# Shaping a nanobody against Mvol_0252

Leucines and isoleucines sit close to charged side chains, amides and backbone groups at this site on Mvol_0252, a UPF0235 protein from Methanococcus voltae. A binder has to cover the greasy parts without leaving their polar neighbours short of partners. All structures and outcomes here are computed from modelled interfaces, not measured.

Target sequence: MSKSAELTKLLDEVVKEASNGVYVNIDVSTNAKKNEIGKINEWRKRLEIRIKQQPVEGKANKAILKFIKSELNLKTDVEIATGSTNSQKTLFFKDLDKNTILKKLNLLNSID

Starting nanobody: EVQLVESGGGLVQAGGSLRLSCVASGISLGYLWTAWYRQPPGNERDWVATILFQNKKYADSVKGRFTVSRDNAKNTLYLQMNSLEPEDTATYYCWDHYNKIWGQGTLVTVSS

Predicted starting complex, target first:
């Protein structure tokens, strides 16, 4: 499998389109030096997210949602679909499609 | 217009180092799926390295000697090339995978 096809398959496992929005599988690390989007964990097929906040119930989740909304410059709130008490979480972006999420992540160019 | 402009090529002795730069305009690199390719004289373009998010992949021939990186503040993709060999002589191109855009290339010549 070519490196390009391998990466495409990996990205499709992380970012999944549904009829009413887009799911993004993440893996969260707390107590980080800064909030950031990390690498795709190829084994777990999840996008690593680093959050400065401690792993106190509720604080990390709020920080993740605030960070992602701001980082992607979204108008609407991001939701945690699964894994609210687990480092392995799935985010949901209501009423957006996969290409829009990819553009917000600067994975696609929005050339007019 | 989207443009990728490579620089940093030149003549270097075997065992030496060079850092190539690819400055993007018209797009923000962000987490963009980008790559370095090289075209040795009289040959086809060969894949060298890829970056997607913080995931990095390398051709076997450069693994351990080359490092791809990205500086979003400067909107620039880098290729750090160490322990250069005459076989690394090529025109090096940066590539935007999703938008299918090549840079103009920068020539690297490694003398023995």
């Amino acid at each position: 499998m070519s490196k390009s096809a391998e990466l495409t398959k990996l990205l499709d496992e992380v970012v999944k389109e549904a009829s009413n929005g887009v799911y993004v599988n993440i893996d969260v690390s707390t107590n980080a030096k800064k909030n950031e989007i990390g690498k795709i964990n190829e084994w777990r097929k999840r996008l690593e997210i680093r959050i400065k906040q401690q792993p106190v119930e509720g604080k990390a989740n709020k920080a993740i949602l605030k960070f992602i909304k701001s980082e992607l410059n979204l108008k609407t709130d991001v939701e945690i679909a699964t894994g609210s008490t687990n480092s392995q979480k799935t985010l949901f972006f209501k009423d957006l499609d996969k290409n829009t999420i990819l553009k917000k992540l600067n994975l696609l160019n929005s050339i007019d | 217009e989207v443009q990728l402009v490579e620089s940093g090529g030149g003549l270097v002795q075997a065992g030496g180092s060079l850092r190539l730069s690819c400055v993007a305009s018209g797009i923000s690199l962000g987490y963009l799926w980008t790559a370095w390719y090289r075209q040795p004289p009289g040959n086809e373009r060969d894949w060298v390295a890829t970056i997607l998010f913080q995931n990095k992949k390398y051709a076997d021939s450069v693994k351990g000697r080359f490092t791809v990186s990205r500086d979003n503040a400067k909107n620039t993709l880098y290729l750090q090339m160490n322990s250069l060999e005459p076989e690394d002589t090529a025109t090096y191109y940066c590539w935007d995978h999703y938008n299918k855009i090549w840079g103009q290339g920068t020539l690297v010549t490694v003398s023995s």

Numbering runs sequentially along each chain rather than by an antibody scheme. Each mutant is built on and compared with the baseline, the best design so far.

## L32I

The binder's L32, in CDR1, rests against target N106 and L107 and shares a backbone hydrogen bond with N106. Is L32I predicted to undermine what the baseline does well?

Result: Yes, it undermines it. No reliable pose emerges. Isoleucine branches next to the backbone, which may crowd this close approach.

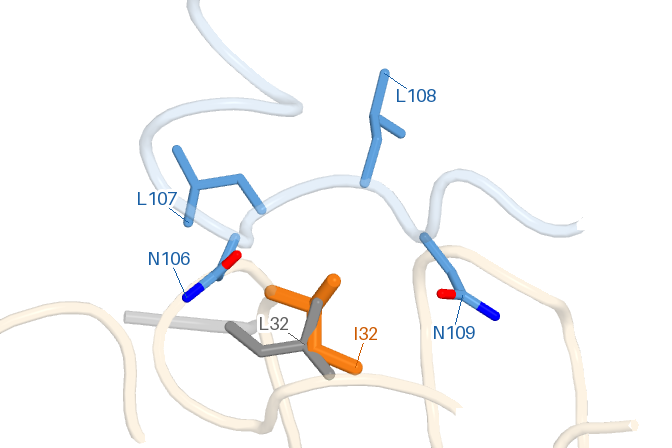
L32I overlaid on the earlier pose near N106 to N109, with the old side chain gray, the new one orange and target residues blue. Each close-up shows one of several predicted models, with close polar atoms joined by dashes; the text counts only contacts that most of the models share.

## L32F

L32F puts a ring in place of the same leucine beside target N106 and L107. Is predicted binding diminished?

Result: Yes, diminished. The model cannot place this mutant with confidence, perhaps because a rigid ring fits the target's loop poorly.

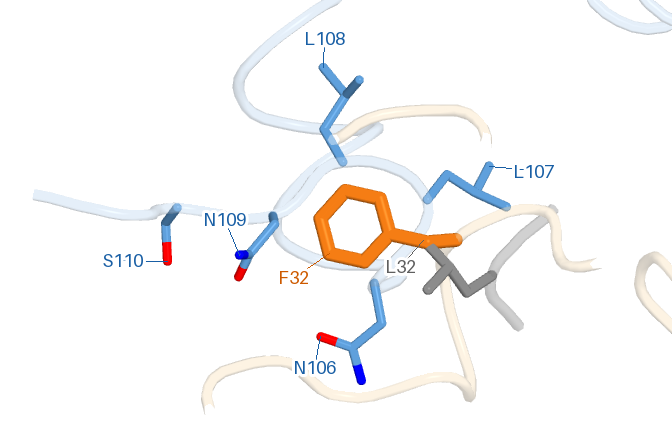
L32F overlaid on the earlier pose beside target residues N106 to S110.

## N55A

In CDR2, N55 lies against target K39 and I40 and hydrogen-bonds to the I40 backbone. Is N55A predicted to be the better binder?

Result: No, predicted worse, with an uncertain pose. Alanine lacks the amide that probably anchors CDR2 to this strand.

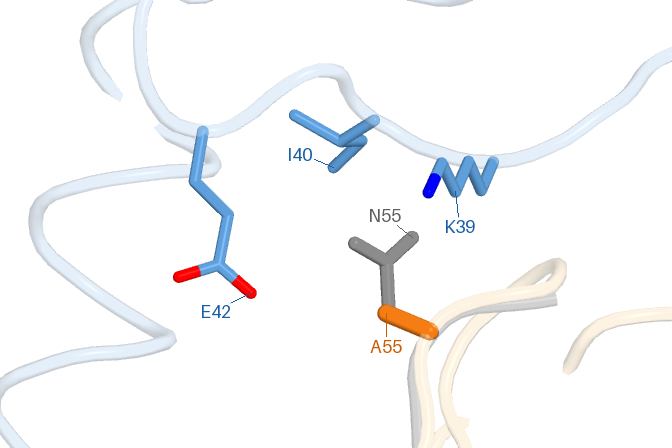
N55A overlaid on the earlier pose near target K39, I40 and E42.

## Y98N

Y98, in CDR3, touches target L11, L107 and L108. Is Y98N expected to bind tighter, looser or the same?

Result: About the same, so Y98 stays. N98 keeps both loop leucines, hydrogen-bonds to the N106 and L107 backbones, and reaches N109 through its own backbone. These gains may offset losing L11 and the backbone bond between binder L32 and target N106.

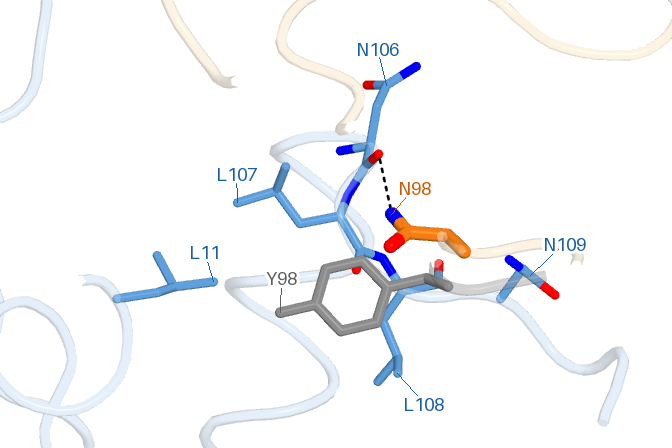
Y98N with target L11 and N106 to N109.

## L52V

The binder's L52, in CDR2, leans on L7 of a target helix. Is L52V predicted to bind more tightly than the baseline?

Result: No, less tightly. Its placement is doubtful, and valine may be too short to reach the helix.

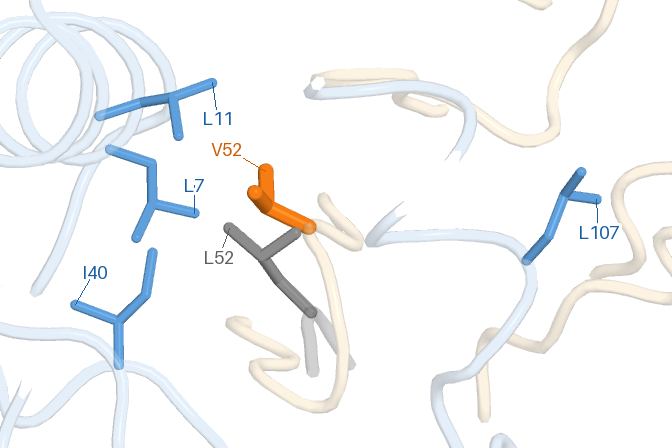
L52V among target L7, L11, I40 and L107.

## G30K

G30, in CDR1, only grazes target N106. Does G30K undermine the baseline's predicted binding?

Result: No, it builds on it and becomes the baseline. K30 forms a salt bridge with target E71, which glycine cannot do. That pairing apparently outweighs the loss of L32's backbone bond to N106.

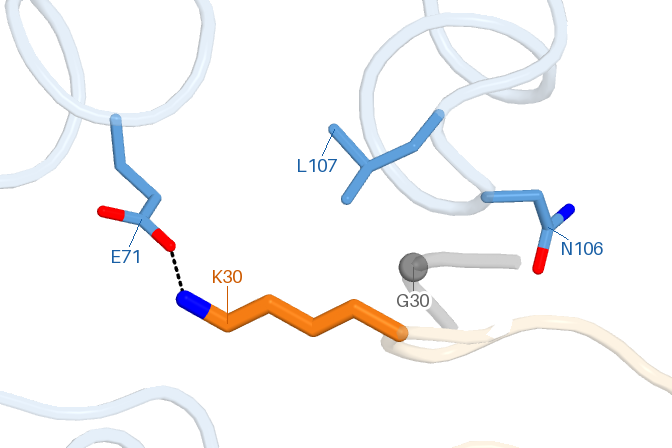
G30K near target E71, N106 and L107.

## L32F with K30 in place

The binder's L32 now makes only faint contact with target N106. Is predicted binding diminished by L32F in this setting?

Result: Yes, diminished, again without a dependable pose. Light contact evidently need not mean there is room for a ring.

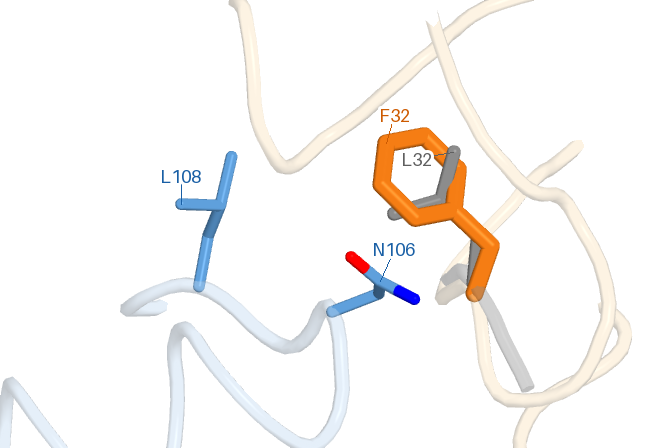
L32F beside target N106 and L108.

## Y98A

In this baseline, the binder's Y98 rests only on target L108. Is Y98A predicted to be the better binder?

Result: Yes, predicted better, and it is carried forward. A98 touches L107 and L108 and makes a backbone-to-backbone hydrogen bond with N109. A small side chain probably lets the two main chains meet. Asparagine also reached N109, though without a net gain.

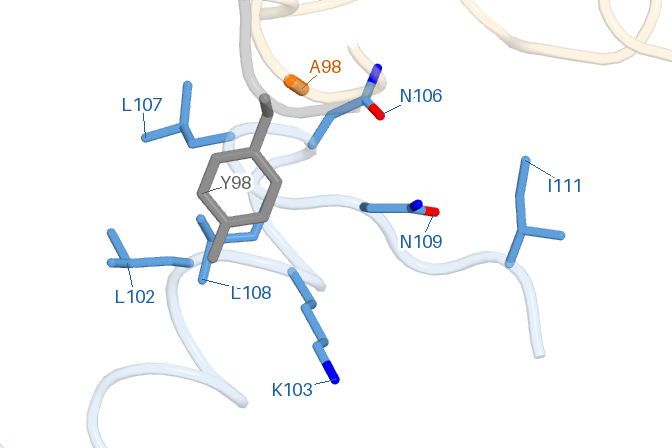
Y98A with nearby target residues, including N106 to N109.

## S28T

The backbone of S28, in CDR1, hydrogen-bonds to target N106. What is the predicted verdict on S28T: tighter, looser or the same?

Result: Looser. T28 keeps that bond, so the contacts do not explain the drop.

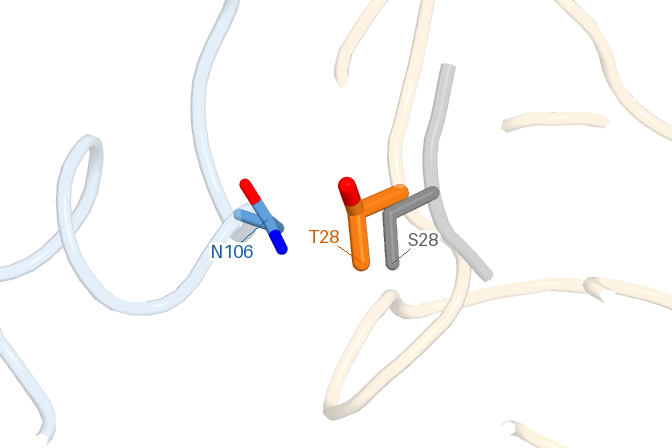
S28T beside target N106.

## Y31T

The binder's Y31 lies against target I37, E71 and L105 and hydrogen-bonds to E71. Is Y31T expected to bind more tightly than the baseline?

Result: No, less tightly. T31 merely brushes N106, and binder S28 and L32 lose their contacts with that residue. Threonine keeps a hydroxyl but seems too short to deliver it to E71.

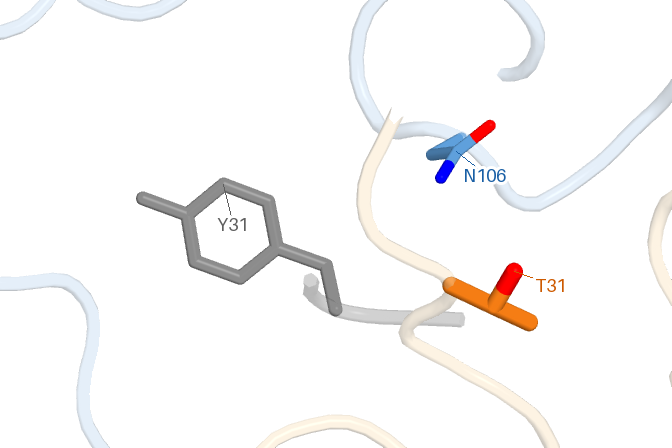
Y31T near target N106, with the old binder overlaid on the new pose.

## L32Y

The binder's L32 now sits against target N106. Does L32Y, which offers a ring and a hydroxyl, undermine predicted binding?

Result: Yes, severely, and no trustworthy pose is found. As with phenylalanine, a rigid ring seems ill suited here, even with a polar tip.

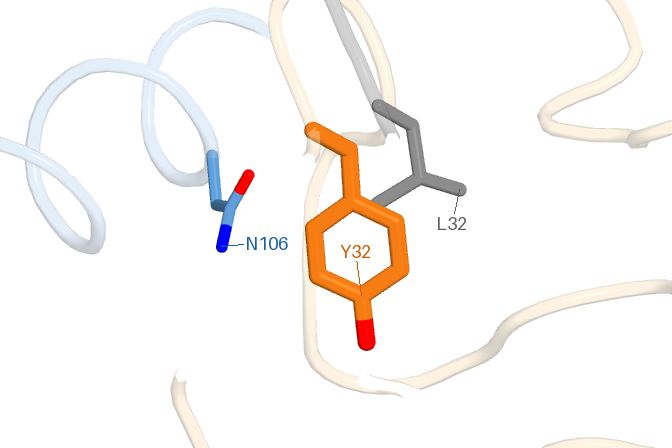
L32Y beside target N106.

## Y31V

Y31V swaps the tyrosine that touches target I37, E71 and L105 for a small hydrophobic residue. Is predicted binding diminished?

Result: Yes, greatly. V31 finds no lasting contact, the pose shifts, and binder K30 loses both its E71 salt bridge and its bond to N106. Tyrosine probably helps position its CDR1 neighbours.

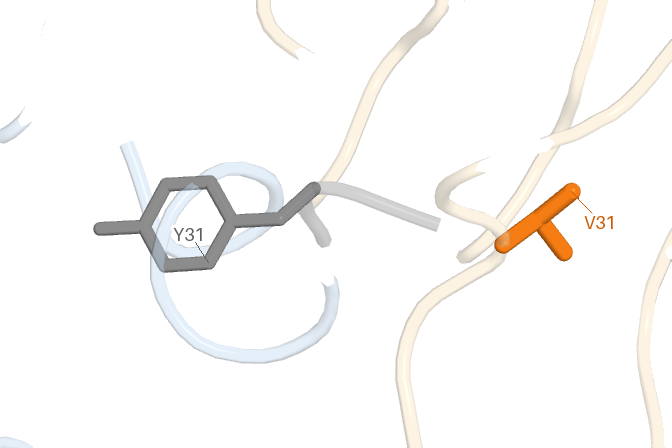
Y31V with the old binder overlaid on the new pose and no target residue close enough to draw.

## N55I

N55I places a larger hydrophobic side chain where asparagine meets target K39 and I40 and bonds to the I40 backbone. Is it predicted to be the better binder?

Result: No, predicted far worse, with no convincing pose. Neither alanine nor isoleucine offers a side-chain hydrogen bond, suggesting that the amide matters more than bulk.

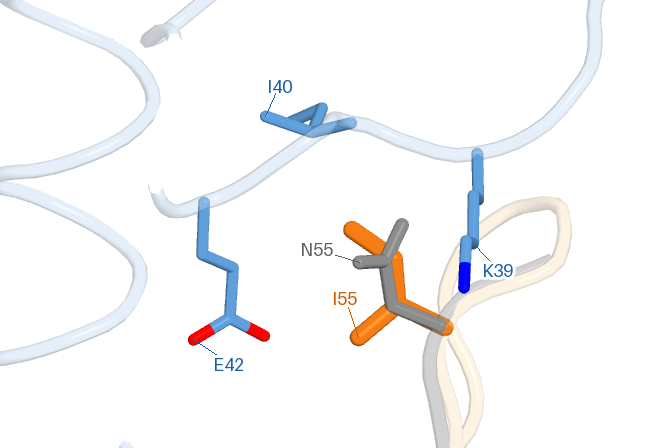
N55I overlaid on the earlier pose near target K39, I40 and E42.

## Y31R

Y31R brings a positive charge to where tyrosine covers target I37 and L105 and bonds to E71. Is predicted binding tighter, looser or the same?

Result: Much looser, and the pose is unresolved. Arginine could in principle pair with E71, but all three replacements point to a need for tyrosine's combination of ring and hydroxyl.

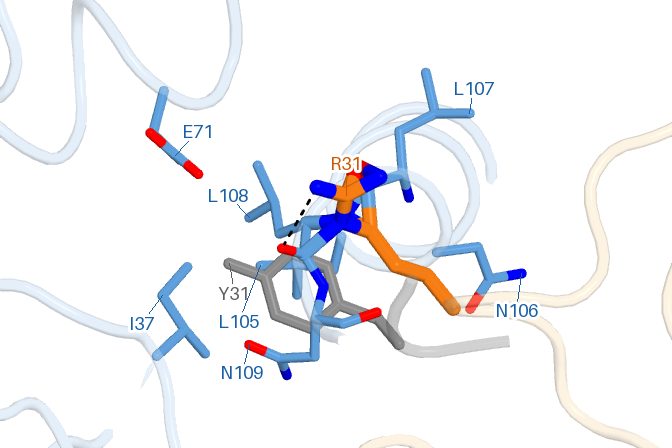
Y31R with target I37, E71 and L105 to N109.

## L29D

L29, in CDR1, hardly reaches target N106. Is L29D predicted to bind more tightly than the baseline?

Result: No, less tightly. D29 has no consistent target contact. Binder S28 and K30 lose their backbone bonds to N106, and Y31 leaves I37. Leucine may support the shape of CDR1 in a way that a charged residue cannot.

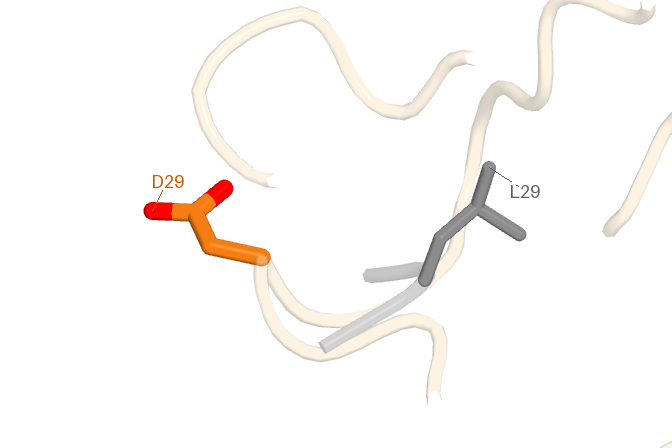
L29D with the old binder overlaid on the new pose and no target residue within drawing range.

## L32R

L32R replaces the leucine resting on target N106 with a long, charged side chain. Does it undermine the baseline's predicted binding?

Result: No, it builds on it by a wide margin and becomes the baseline. R32 hydrogen-bonds to the N106 backbone and to the N106 and N109 side chains, although binder Y31 leaves L105 and A98 leaves L107. Unlike isoleucine or the rings, arginine is flexible and has several donors, which likely suits this amide-rich loop.

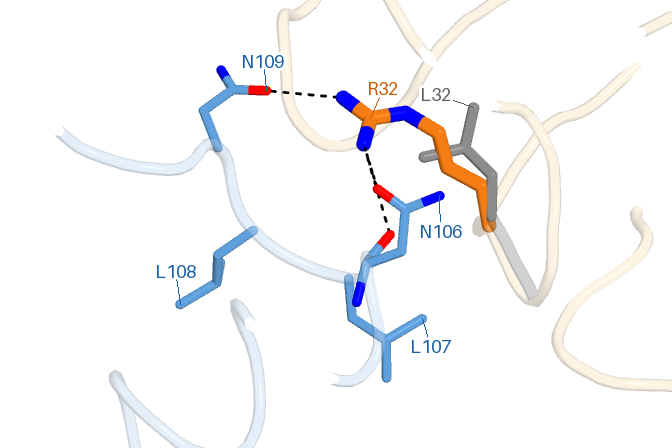
L32R with target N106 to N109.

## K30R

The binder's K30 forms a salt bridge with target E71, and its backbone bonds to N106. Is predicted binding diminished by K30R?

Result: No, it is about level, and K30 stays. R30 makes both interactions, suggesting that either long, positive side chain serves.

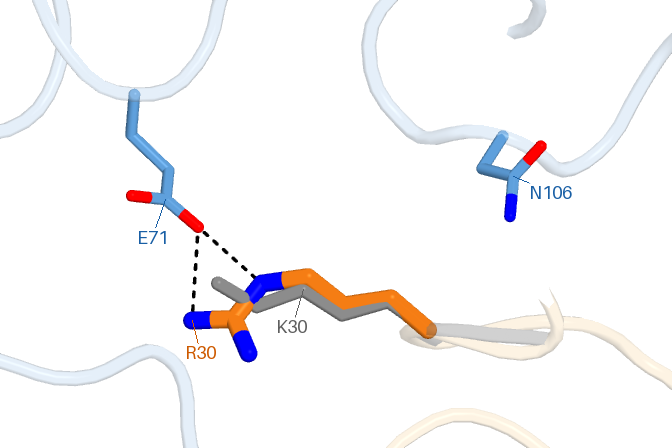
K30R with target E71 and N106.

## L52A

The binder's L52 now nestles among target L7, L11 and L107. Is L52A predicted to be the better binder?

Result: No, predicted worse. A52 scarcely touches L7, binder W33 loses L11, and R32 loses its bond to the N106 backbone. As with valine, shortening the side chain probably leaves this hydrophobic patch underfilled.

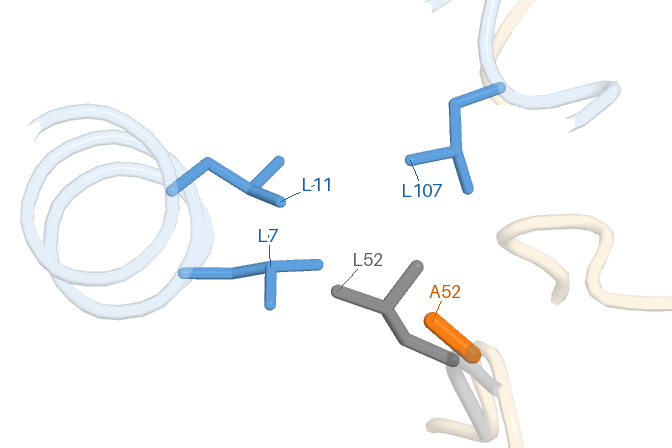
L52A among target L7, L11 and L107.

## Q54I

Q54, in CDR2, hydrogen-bonds to target E36, R50 and the I37 backbone while lying along G38 and K39. Is Q54I expected to bind tighter, looser or the same?

Result: Far looser, with no credible pose. Glutamine's amide both donates and accepts hydrogen bonds, and isoleucine presumably leaves those partners unsatisfied.

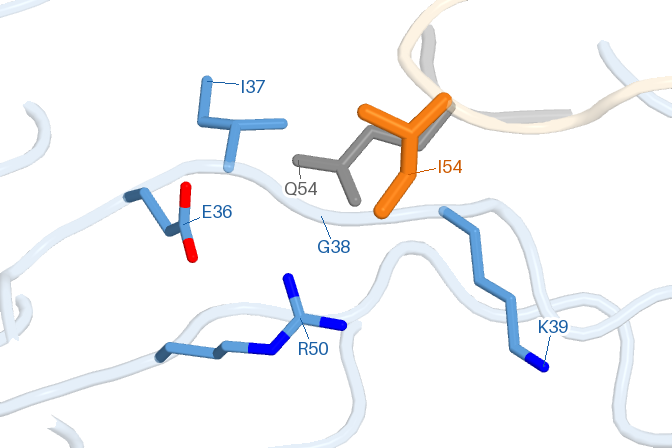
Q54I with target E36 to K39 and R50.

## The final design: G30K/L32R/Y98A

The best design overall carries these three mutations. It is predicted to bind far better than the starting nanobody, and its interface is modelled with confidence.

Final sequence: EVQLVESGGGLVQAGGSLRLSCVASGISLKYRWTAWYRQPPGNERDWVATILFQNKKYADSVKGRFTVSRDNAKNTLYLQMNSLEPEDTATYYCWDHANKIWGQGTLVTVSS

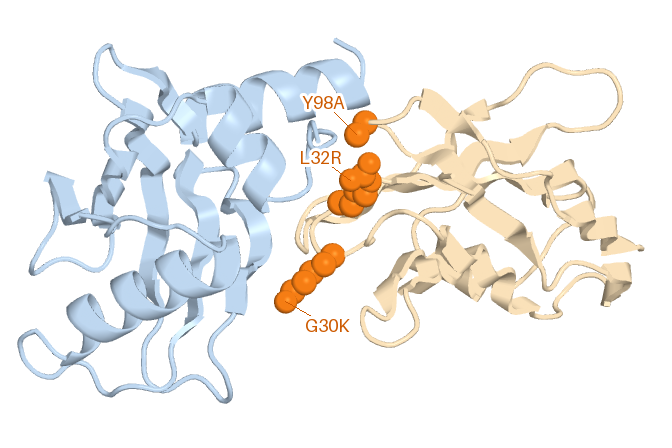
The final complex, with the target pale blue, the binder pale orange and side chains that differ from the start as orange spheres.

## What does this target want from a binder?

The predictions favor hydrophobic bulk at the centre. Binder L52 covers target L7, L11 and L107. Beside it, W33 meets the helix from S4 to L11, and F53 touches I37, I40, L47, L105 and L107, though neither was mutated.

Around that centre, they favor matched polar groups. Target E71 takes a lysine or arginine at binder position 30 and a tyrosine at 31. The target's N106 to N109 loop suits arginine at 32, the largest predicted gain, and alanine at 98. The strand from E36 to I40 suits the amides of binder Q54 and N55, with K57 pairing with target E42 nearby.

The models argue against isoleucine or the tested rings at 32, shorter side chains at 52, replacing Y31, and trading either CDR2 amide for a hydrocarbon. They also favor keeping S28 and L29, a reminder that side chains with little direct contact can still affect predicted binding.